Substitutions in a Minibinder Against a DUF7674 Domain

A phenylalanine projects from a helix of the target, a DUF7674 domain-containing protein from Bacteroidota, at a site it shares with several arginines and the end of the chain. A 75-residue minibinder is modelled against this surface. Every structure and binding outcome here is predicted, and none is measured.

Target sequence: MNTHQAAADITATLPELTHEVSRSINLQNPFALIRILTRYTQKMVQQHNTAMAEKCMTLIGRIYTKGDLMIKHAVEDVFVFSMDRITISCTLSERNHLVKNIPAPLYRVYLKQVYKSGM

Starting binder: SELIDLLLEFDDAIDAVYGSLPKRKRVFRRYVRKLRRLAERNPNIKMEVYQIGPNRYQLQFIEDGRLIIFKTALD

In silico complex, binder last:
């Protein structure tokens, strides 16, 4: 899955992002693309829209799993890097629910970032 | 809480200047100052700032025993 294919998956799954994905910097920049999805996920979490937040988590997990090396780097550096910020307004219950849905490979990246930065 | 509200404001301000490293650095310095003043006024808030890479920072707070982590990249 390259950046164009990831953008197609995003717009097919979240049609409300079609204009932003199309008007974004350019579809050859996986970091800009993942930023769009990351900001939308954060917005849904802040609005306590649990159903949409779960849909976003499933989508980012699929993109990570199927993504090429550049897409995987973008997910790690943009989405996983932002995880604590995305959930900053969550209740304990909301956070536990969202964390439960994170694919194991992504959760391992998150833990690496936390341990590396917290010491 | 006032801490969470200020962190959300900071996040929006950083996003608003996406693509400009000098502007993002100025916003970062301004909000870190605001957050330090907030922590100074509130003994229930402890704040630490760590640089975790080039232009990458982790702000860490303890508010009433709750750990709050806020990471930002300026580049």
């Amino acid at each position: 899955m390259n950046t164009h294919q990831a953008a197609a998956d995003i717009t097919a799954t979240l049609p409300e992002l079609t204009h932003e994905v199309s008007r974004s910097i350019n579809l050859q920049n996986p970091f800009a693309l993942i930023r769009i999805l990351t900001r939308y996920t954060q917005k849904m979490v802040q609005q306590h829209n649990t159903a949409m937040a779960e849909k976003c988590m499933t989508l980012i997990g699929r993109i990570y799993t199927k993504g090429d090396l550049m897409i995987k780097h973008a997910v790690e550096d943009v989405f996983v890097f932002s995880m604590d910020r995305i959930t900053i307004s969550c209740t304990l219950s909301e956070r536990n629910h969202l964390v439960k849905n994170i694919p194991a490979p992504l959760y391992r990246v998150y833990l690496k970032q936390v341990y590396k930065s917290g010491m | 809480s006032e801490l969470i509200d200020l962190l959300l404001e900071f996040d929006d301000a950083i996003d608003a200047v996406y693509g400009s490293l000098p502007k993002r650095k100025r916003v970062f310095r301004r909000y870190v100052r605001k957050l330090r003043r907030l922590a100074e006024r509130n003994p229930n808030i402890k704040m630490e700032v760590y640089q975790i890479g080039p232009n990458r920072y982790q702000l860490q707070f303890i508010e009433d025993g709750r750990l709050i982590i806020f990471k930002t990249a300026l580049d």

The binder's first helix faces target R35, R39, R85 and I88, while its three strands lie against the surface around target F81. Each step makes substitutions in the binder, starting from the best design so far.

1. I68W and I69M change neighbours in strand 3 that rest on target I88 and D84, respectively. If both are introduced, the predicted verdict for binding is severe impairment. No reliable arrangement of the complex emerges. Tryptophan may be too bulky beside I88, and both changes remove β-branched residues that suit a strand, but their effects cannot be separated.

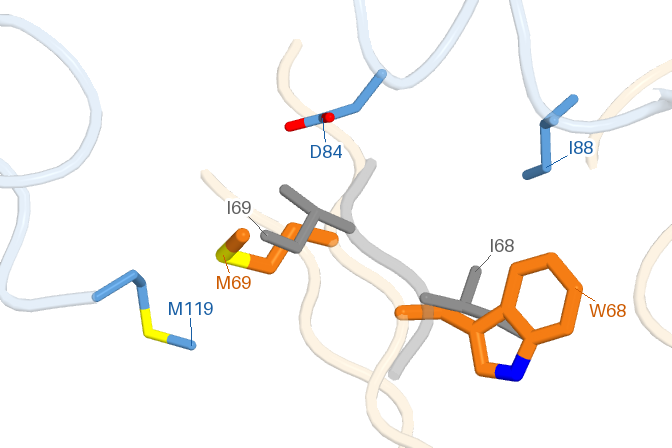
I68W and I69M near target D84, I88 and M119, with old side chains gray, new ones orange and target residues blue. These views use one predicted model apiece and draw its polar contacts as dashes; only those that persist from model to model count as bonds in the text.

2. K23R alters a helix 2 residue with no lasting target contact. K71P replaces a strand 3 lysine that lies on target F81 and hydrogen-bonds to Q113 and, through its backbone, to R85. Owing to the pair, the modelled complex weakens greatly. The binder has no dependable placement, so contacts cannot show which change is responsible.

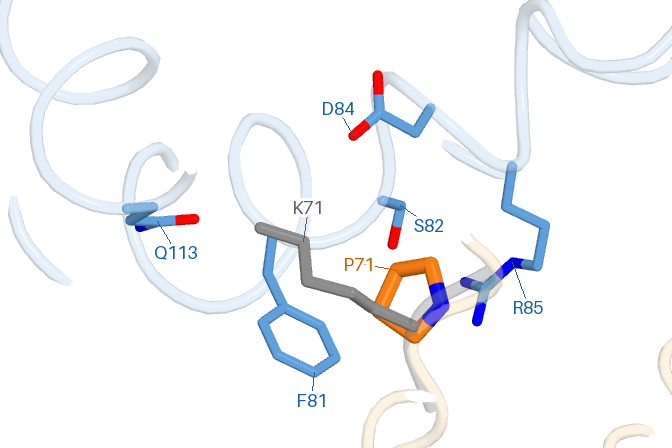
K71P beside target F81, S82, D84, R85 and Q113.

3. Y18F removes the hydroxyl from a loop tyrosine lying against target R35, and R66E replaces a strand 3 arginine that hydrogen-bonds to the backbone of target C90. Against the best design so far, the pair likely loses on binding by a wide margin. The docking becomes uncertain. Glutamate cannot donate the arginine's hydrogen bond, although the missing hydroxyl may also matter.

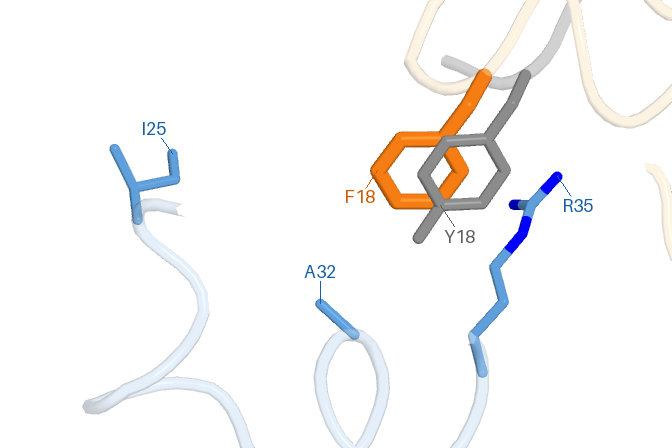
Y18F with target I25, A32 and R35.

4. Y18D, made alone, replaces the same ring on target R35 with a short acid. Under this variant, interaction with the target is predicted to be disfavoured. D18 finds no stable partner, and binder D15 loses its salt bridge to R35. The tyrosine probably holds the arginine in position, which a complementary charge alone fails to do.

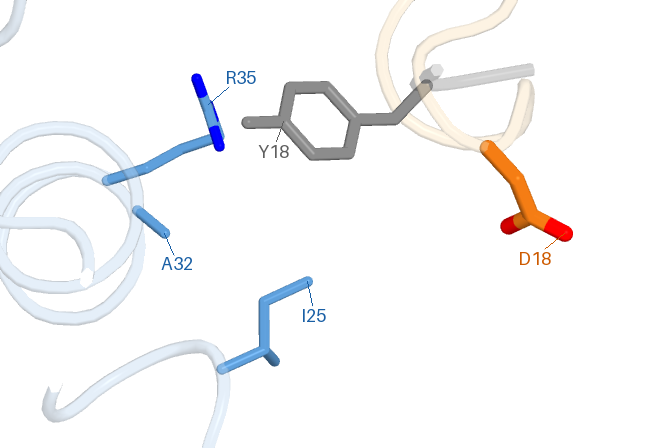
Y18D with target I25, A32 and R35.

5. D12A removes a helix 1 carboxylate that pairs with target R39. For this substitution, the model expects binding to hold roughly level. Alanine makes no lasting contact, but binder D11 and D15 also pair with R39, so a third acid may be redundant. With no gain, the starting design remains the best so far.

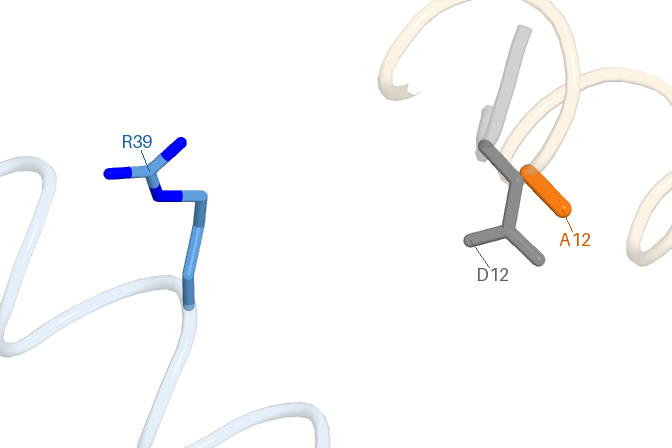
D12A opposite target R39.

6. R56S in strand 2 and A73F in strand 3 change two residues that lie against target F81. In silico, they should lower affinity sharply. The model cannot place the binder with confidence. Serine may uncover one side of the F81 ring, or the new phenylalanine may crowd another.

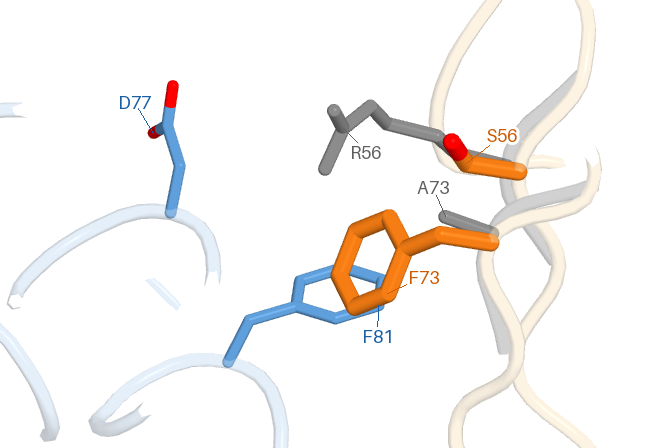
R56S and A73F near target D77 and F81, with the variant superimposed on the earlier pose.

7. Q58V changes a strand 2 glutamine that grazes target S117, and T72Y a strand 3 threonine that grazes target F81 and R85. If both are introduced, the computed verdict is impairment. V58 has no steady partner and Y72 remains peripheral. Elsewhere, binder L8 and Y18 gain packing, but L7 leaves target I88, R56 leaves F81, and D11 loses its salt bridge to R39. These losses may outweigh the gains.

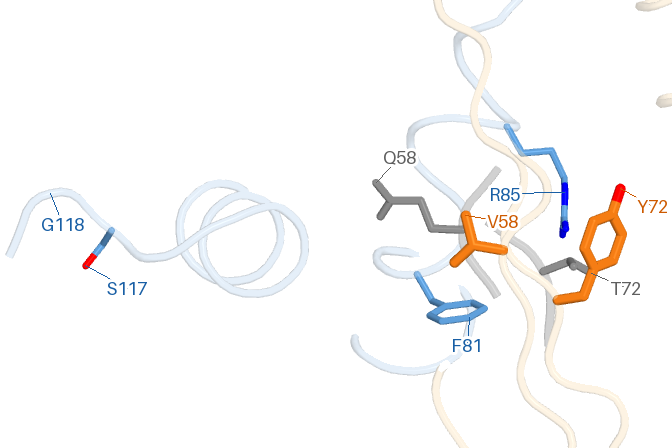
Q58V and T72Y near target F81, R85, S117 and G118.

8. D11E lengthens a helix 1 acid that forms salt bridges with target R39 and R85 and a hydrogen bond with Q42. Q58R accompanies it, at the edge of target S117. Owing to these substitutions, the predicted complex weakens drastically. No trustworthy pose remains. An extra methylene could misalign a carboxylate serving three partners, though the arginine may share the blame.

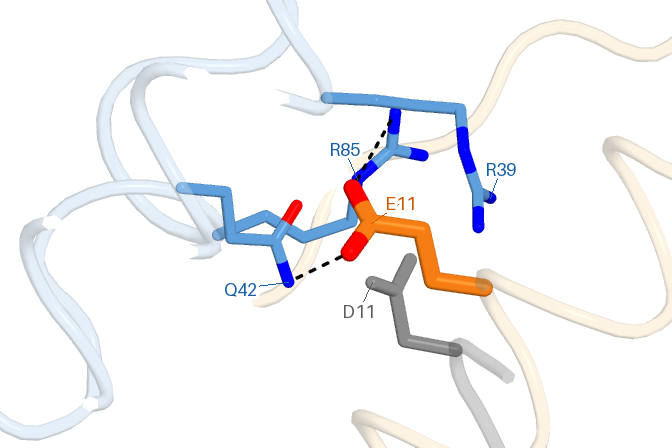
D11E among target R39, Q42 and R85.

9. Q58K and T72I revisit the light contacts with target S117 and with F81 and R85, respectively. Against the best design so far, the pair likely wins on binding. K58 hydrogen-bonds to the S117 backbone, I72 stays marginal, and binder R56 slips off F81. Lysine's long reach to a backbone carbonyl is a plausible cause, as is isoleucine's preference for strands. Both are carried forward.

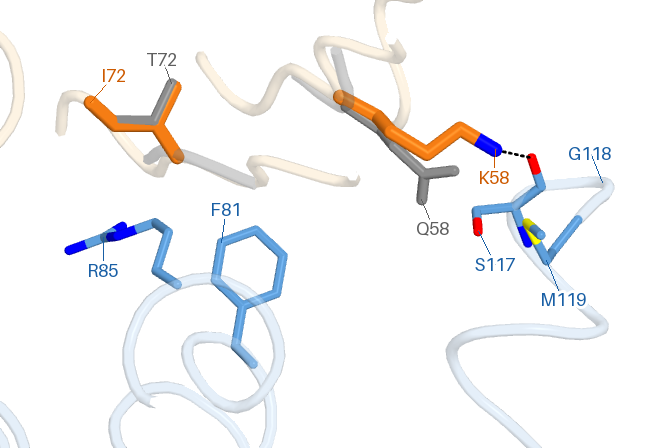
Q58K and T72I near target F81, R85 and S117 to M119.

10. L8D replaces a helix 1 leucine resting on target Q46, and L67Q a strand 3 leucine with no steady target contact. Under this variant, modelled interaction is strongly disfavoured. The binder shifts: D8 makes a backbone hydrogen bond with target R39, Q67 brushes I88, and D11 pairs with R35 while losing Q42. Binder I4 and L7 both leave I88, suggesting that the new polar contacts poorly replace hydrophobic packing.

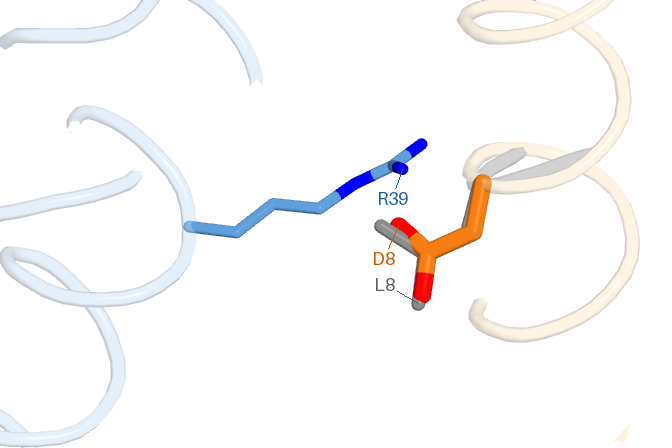
L8D near target R39, with the old binder superimposed on the new pose.

11. D11P removes the acid linking target R39, Q42 and R85, while D75R changes the binder's last residue, which has no regular partner. For this pair, the model expects binding to fall steeply. P11 merely rests on R85, and R75 skims target R35. Binder R56 gains contacts, but K71 loses its backbone bond to R85. Losing the salt bridges probably matters, and proline may also distort the helix.

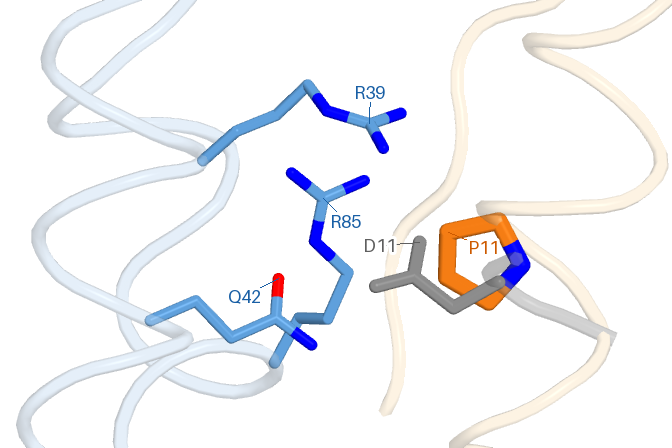
D11P among target R39, Q42 and R85.

12. I52V trims a strand 1 residue on target F81. K71P again replaces the lysine that touches F81 and bonds through its backbone to target R85. In silico, the pair should raise affinity. V52 keeps its contact, while P71 nestles against F81, S82, D84 and R85 and retains the backbone bond. Binder Y50, R56 and K58 gain contacts with target M119, D77 and S117, respectively. The compact ring appears to fit well here, so the result of step 2 may reflect its different partner substitution or background. Both changes are kept.

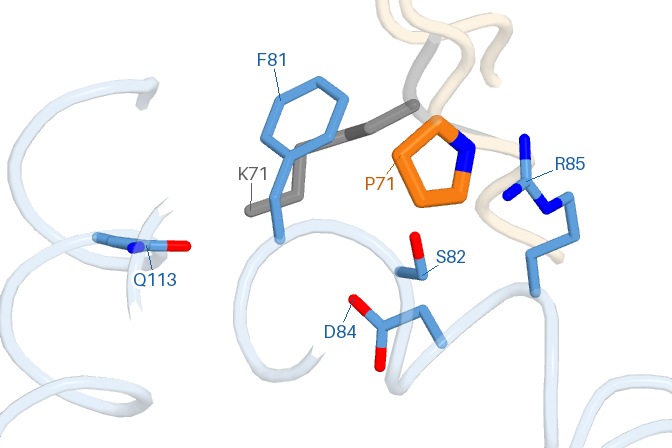
K71P beside target F81, S82, D84, R85 and Q113.

13. F70M alone replaces a strand 3 ring lying on target R85 and I88. If it is introduced, the predicted verdict is improvement. M70 touches the same residues, binder D11 packs against R85, and I4 moves from I88 to S89, while the hydrogen bonds from K58 to S117 and P71 to R85 disappear. The contacts do not clearly explain the gain, though flexible methionine may fit more easily. It is retained.

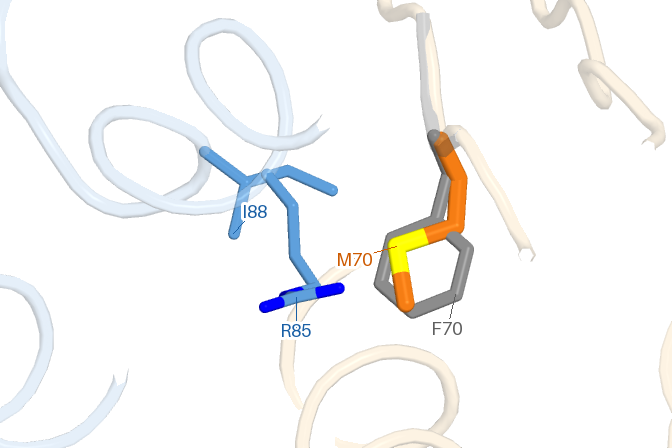
F70M against target R85 and I88.

14. R56D replaces an arginine that covers target D77 and F81 and hydrogen-bonds to the D77 backbone. K58S shortens a lysine lying on target F81 and M119. Owing to the pair, the computed complex weakens severely. Its geometry is no longer well defined. Both new side chains are probably too short to cover F81, and D56 may repel D77.

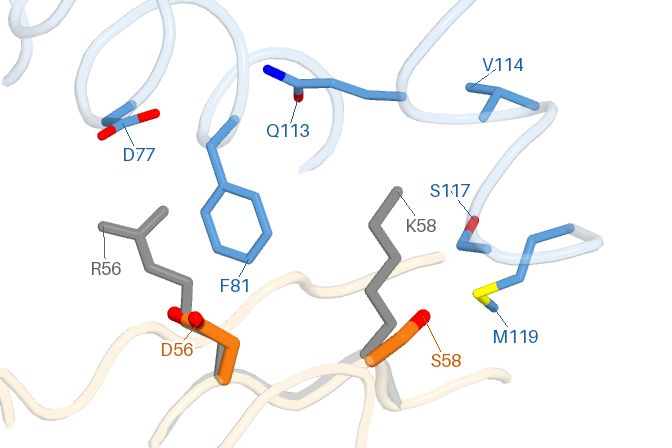
R56D and K58S near target D77, F81, S117 and M119, with the variant superimposed on the earlier pose.

15. I14V trims a helix 1 residue without steady target contact, and Y50R replaces a strand 1 tyrosine on target M119. Against the best design so far, the pair likely wins on binding. V14 still has no partner. R50 keeps the M119 contact and hydrogen-bonds to the S117 backbone, while binder K58 gains bonds to S117 and the M119 backbone. Long basic side chains seem to suit the oxygens at the target's C-terminus, although I14V may contribute. Both are carried forward.

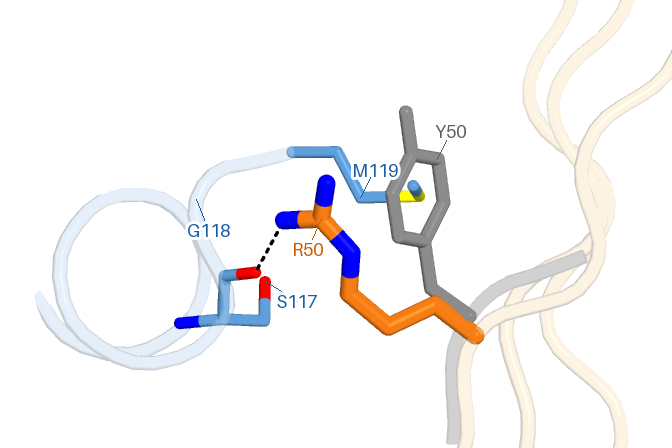
Y50R beside target S117, G118 and M119.

16. L8F enlarges a leucine that now only brushes target Q46 and I88, and R56Y replaces the arginine on target D77 and F81. Under this variant, predicted interaction is heavily disfavoured. No convincing pose is found. Tyrosine may not reproduce the arginine's backbone bond, or phenylalanine may crowd helix 1 away from the target.

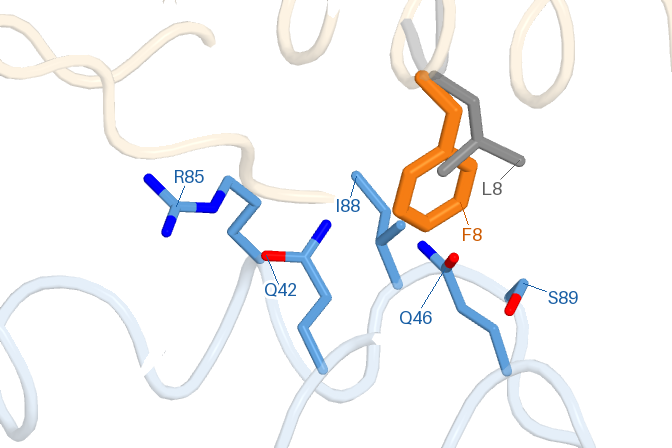
L8F near target Q42, Q46, R85, I88 and S89, with the variant superimposed on the earlier pose.

17. Y18Q replaces the ring on target R35, and K58I the lysine bonded to target S117 and M119. For this pair, the model expects binding to fall sharply. Q18 loses contact and, as in step 4, the salt bridge from binder D15 to R35 goes too. I58 touches F81 but cannot donate side-chain hydrogen bonds, and binder R50 and V52 lose packing on M119 and S117, respectively. Both ends of the interface appear to loosen.

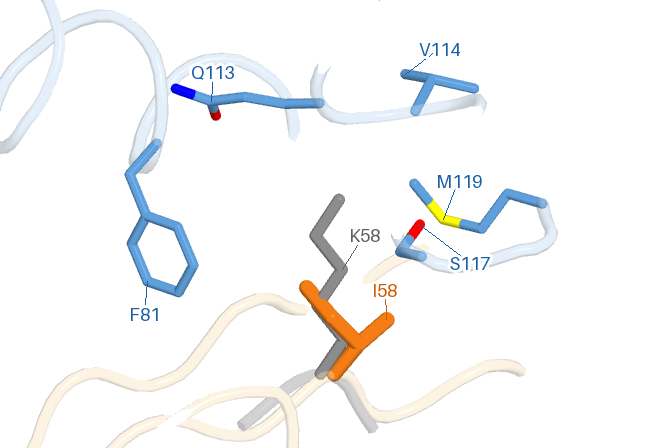
K58I near target F81, Q113, V114, S117 and M119.

The best design overall comes from step 15 and carries I14V, Y50R, I52V, Q58K, F70M, K71P and T72I. Its modelled interface is confident, and it is predicted to bind far better than the starting design.

Final binder: SELIDLLLEFDDAVDAVYGSLPKRKRVFRRYVRKLRRLAERNPNIKMEVRQVGPNRYKLQFIEDGRLIIMPIALD

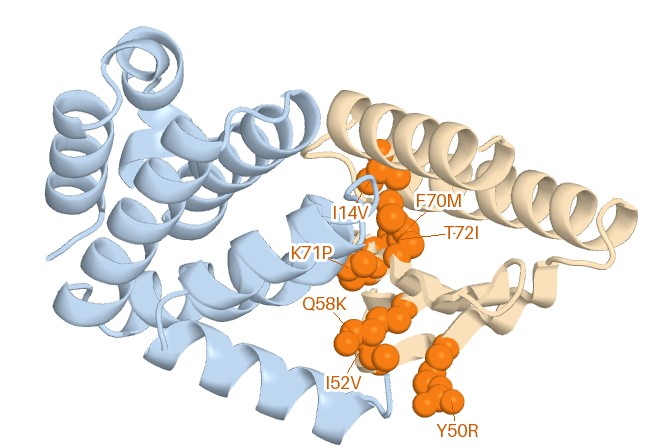
The final complex, with the target pale blue, the binder pale orange and side chains that differ from the start as orange spheres.

The predictions favour a binder that serves three regions of this target. Target R35, R39 and R85 call for aspartates at binder positions 11 and 15, supported by tyrosine at 18, while the acid at 12 appears dispensable. The surface from target F81 to I88 suits compact or flexible nonpolar residues (L7, V52, I68, I69, M70, P71 and A73), with R56 reaching across to target D77. Target S117 and M119 suit long hydrogen-bond donors, R50 and K58.

The predictions argue against replacing Y18 with a nonaromatic polar residue. Less certainly, because these changes come in pairs, they also argue against altering D11, shortening R56 or K58, and adding large rings at positions 8, 56, 68, 72 or 73.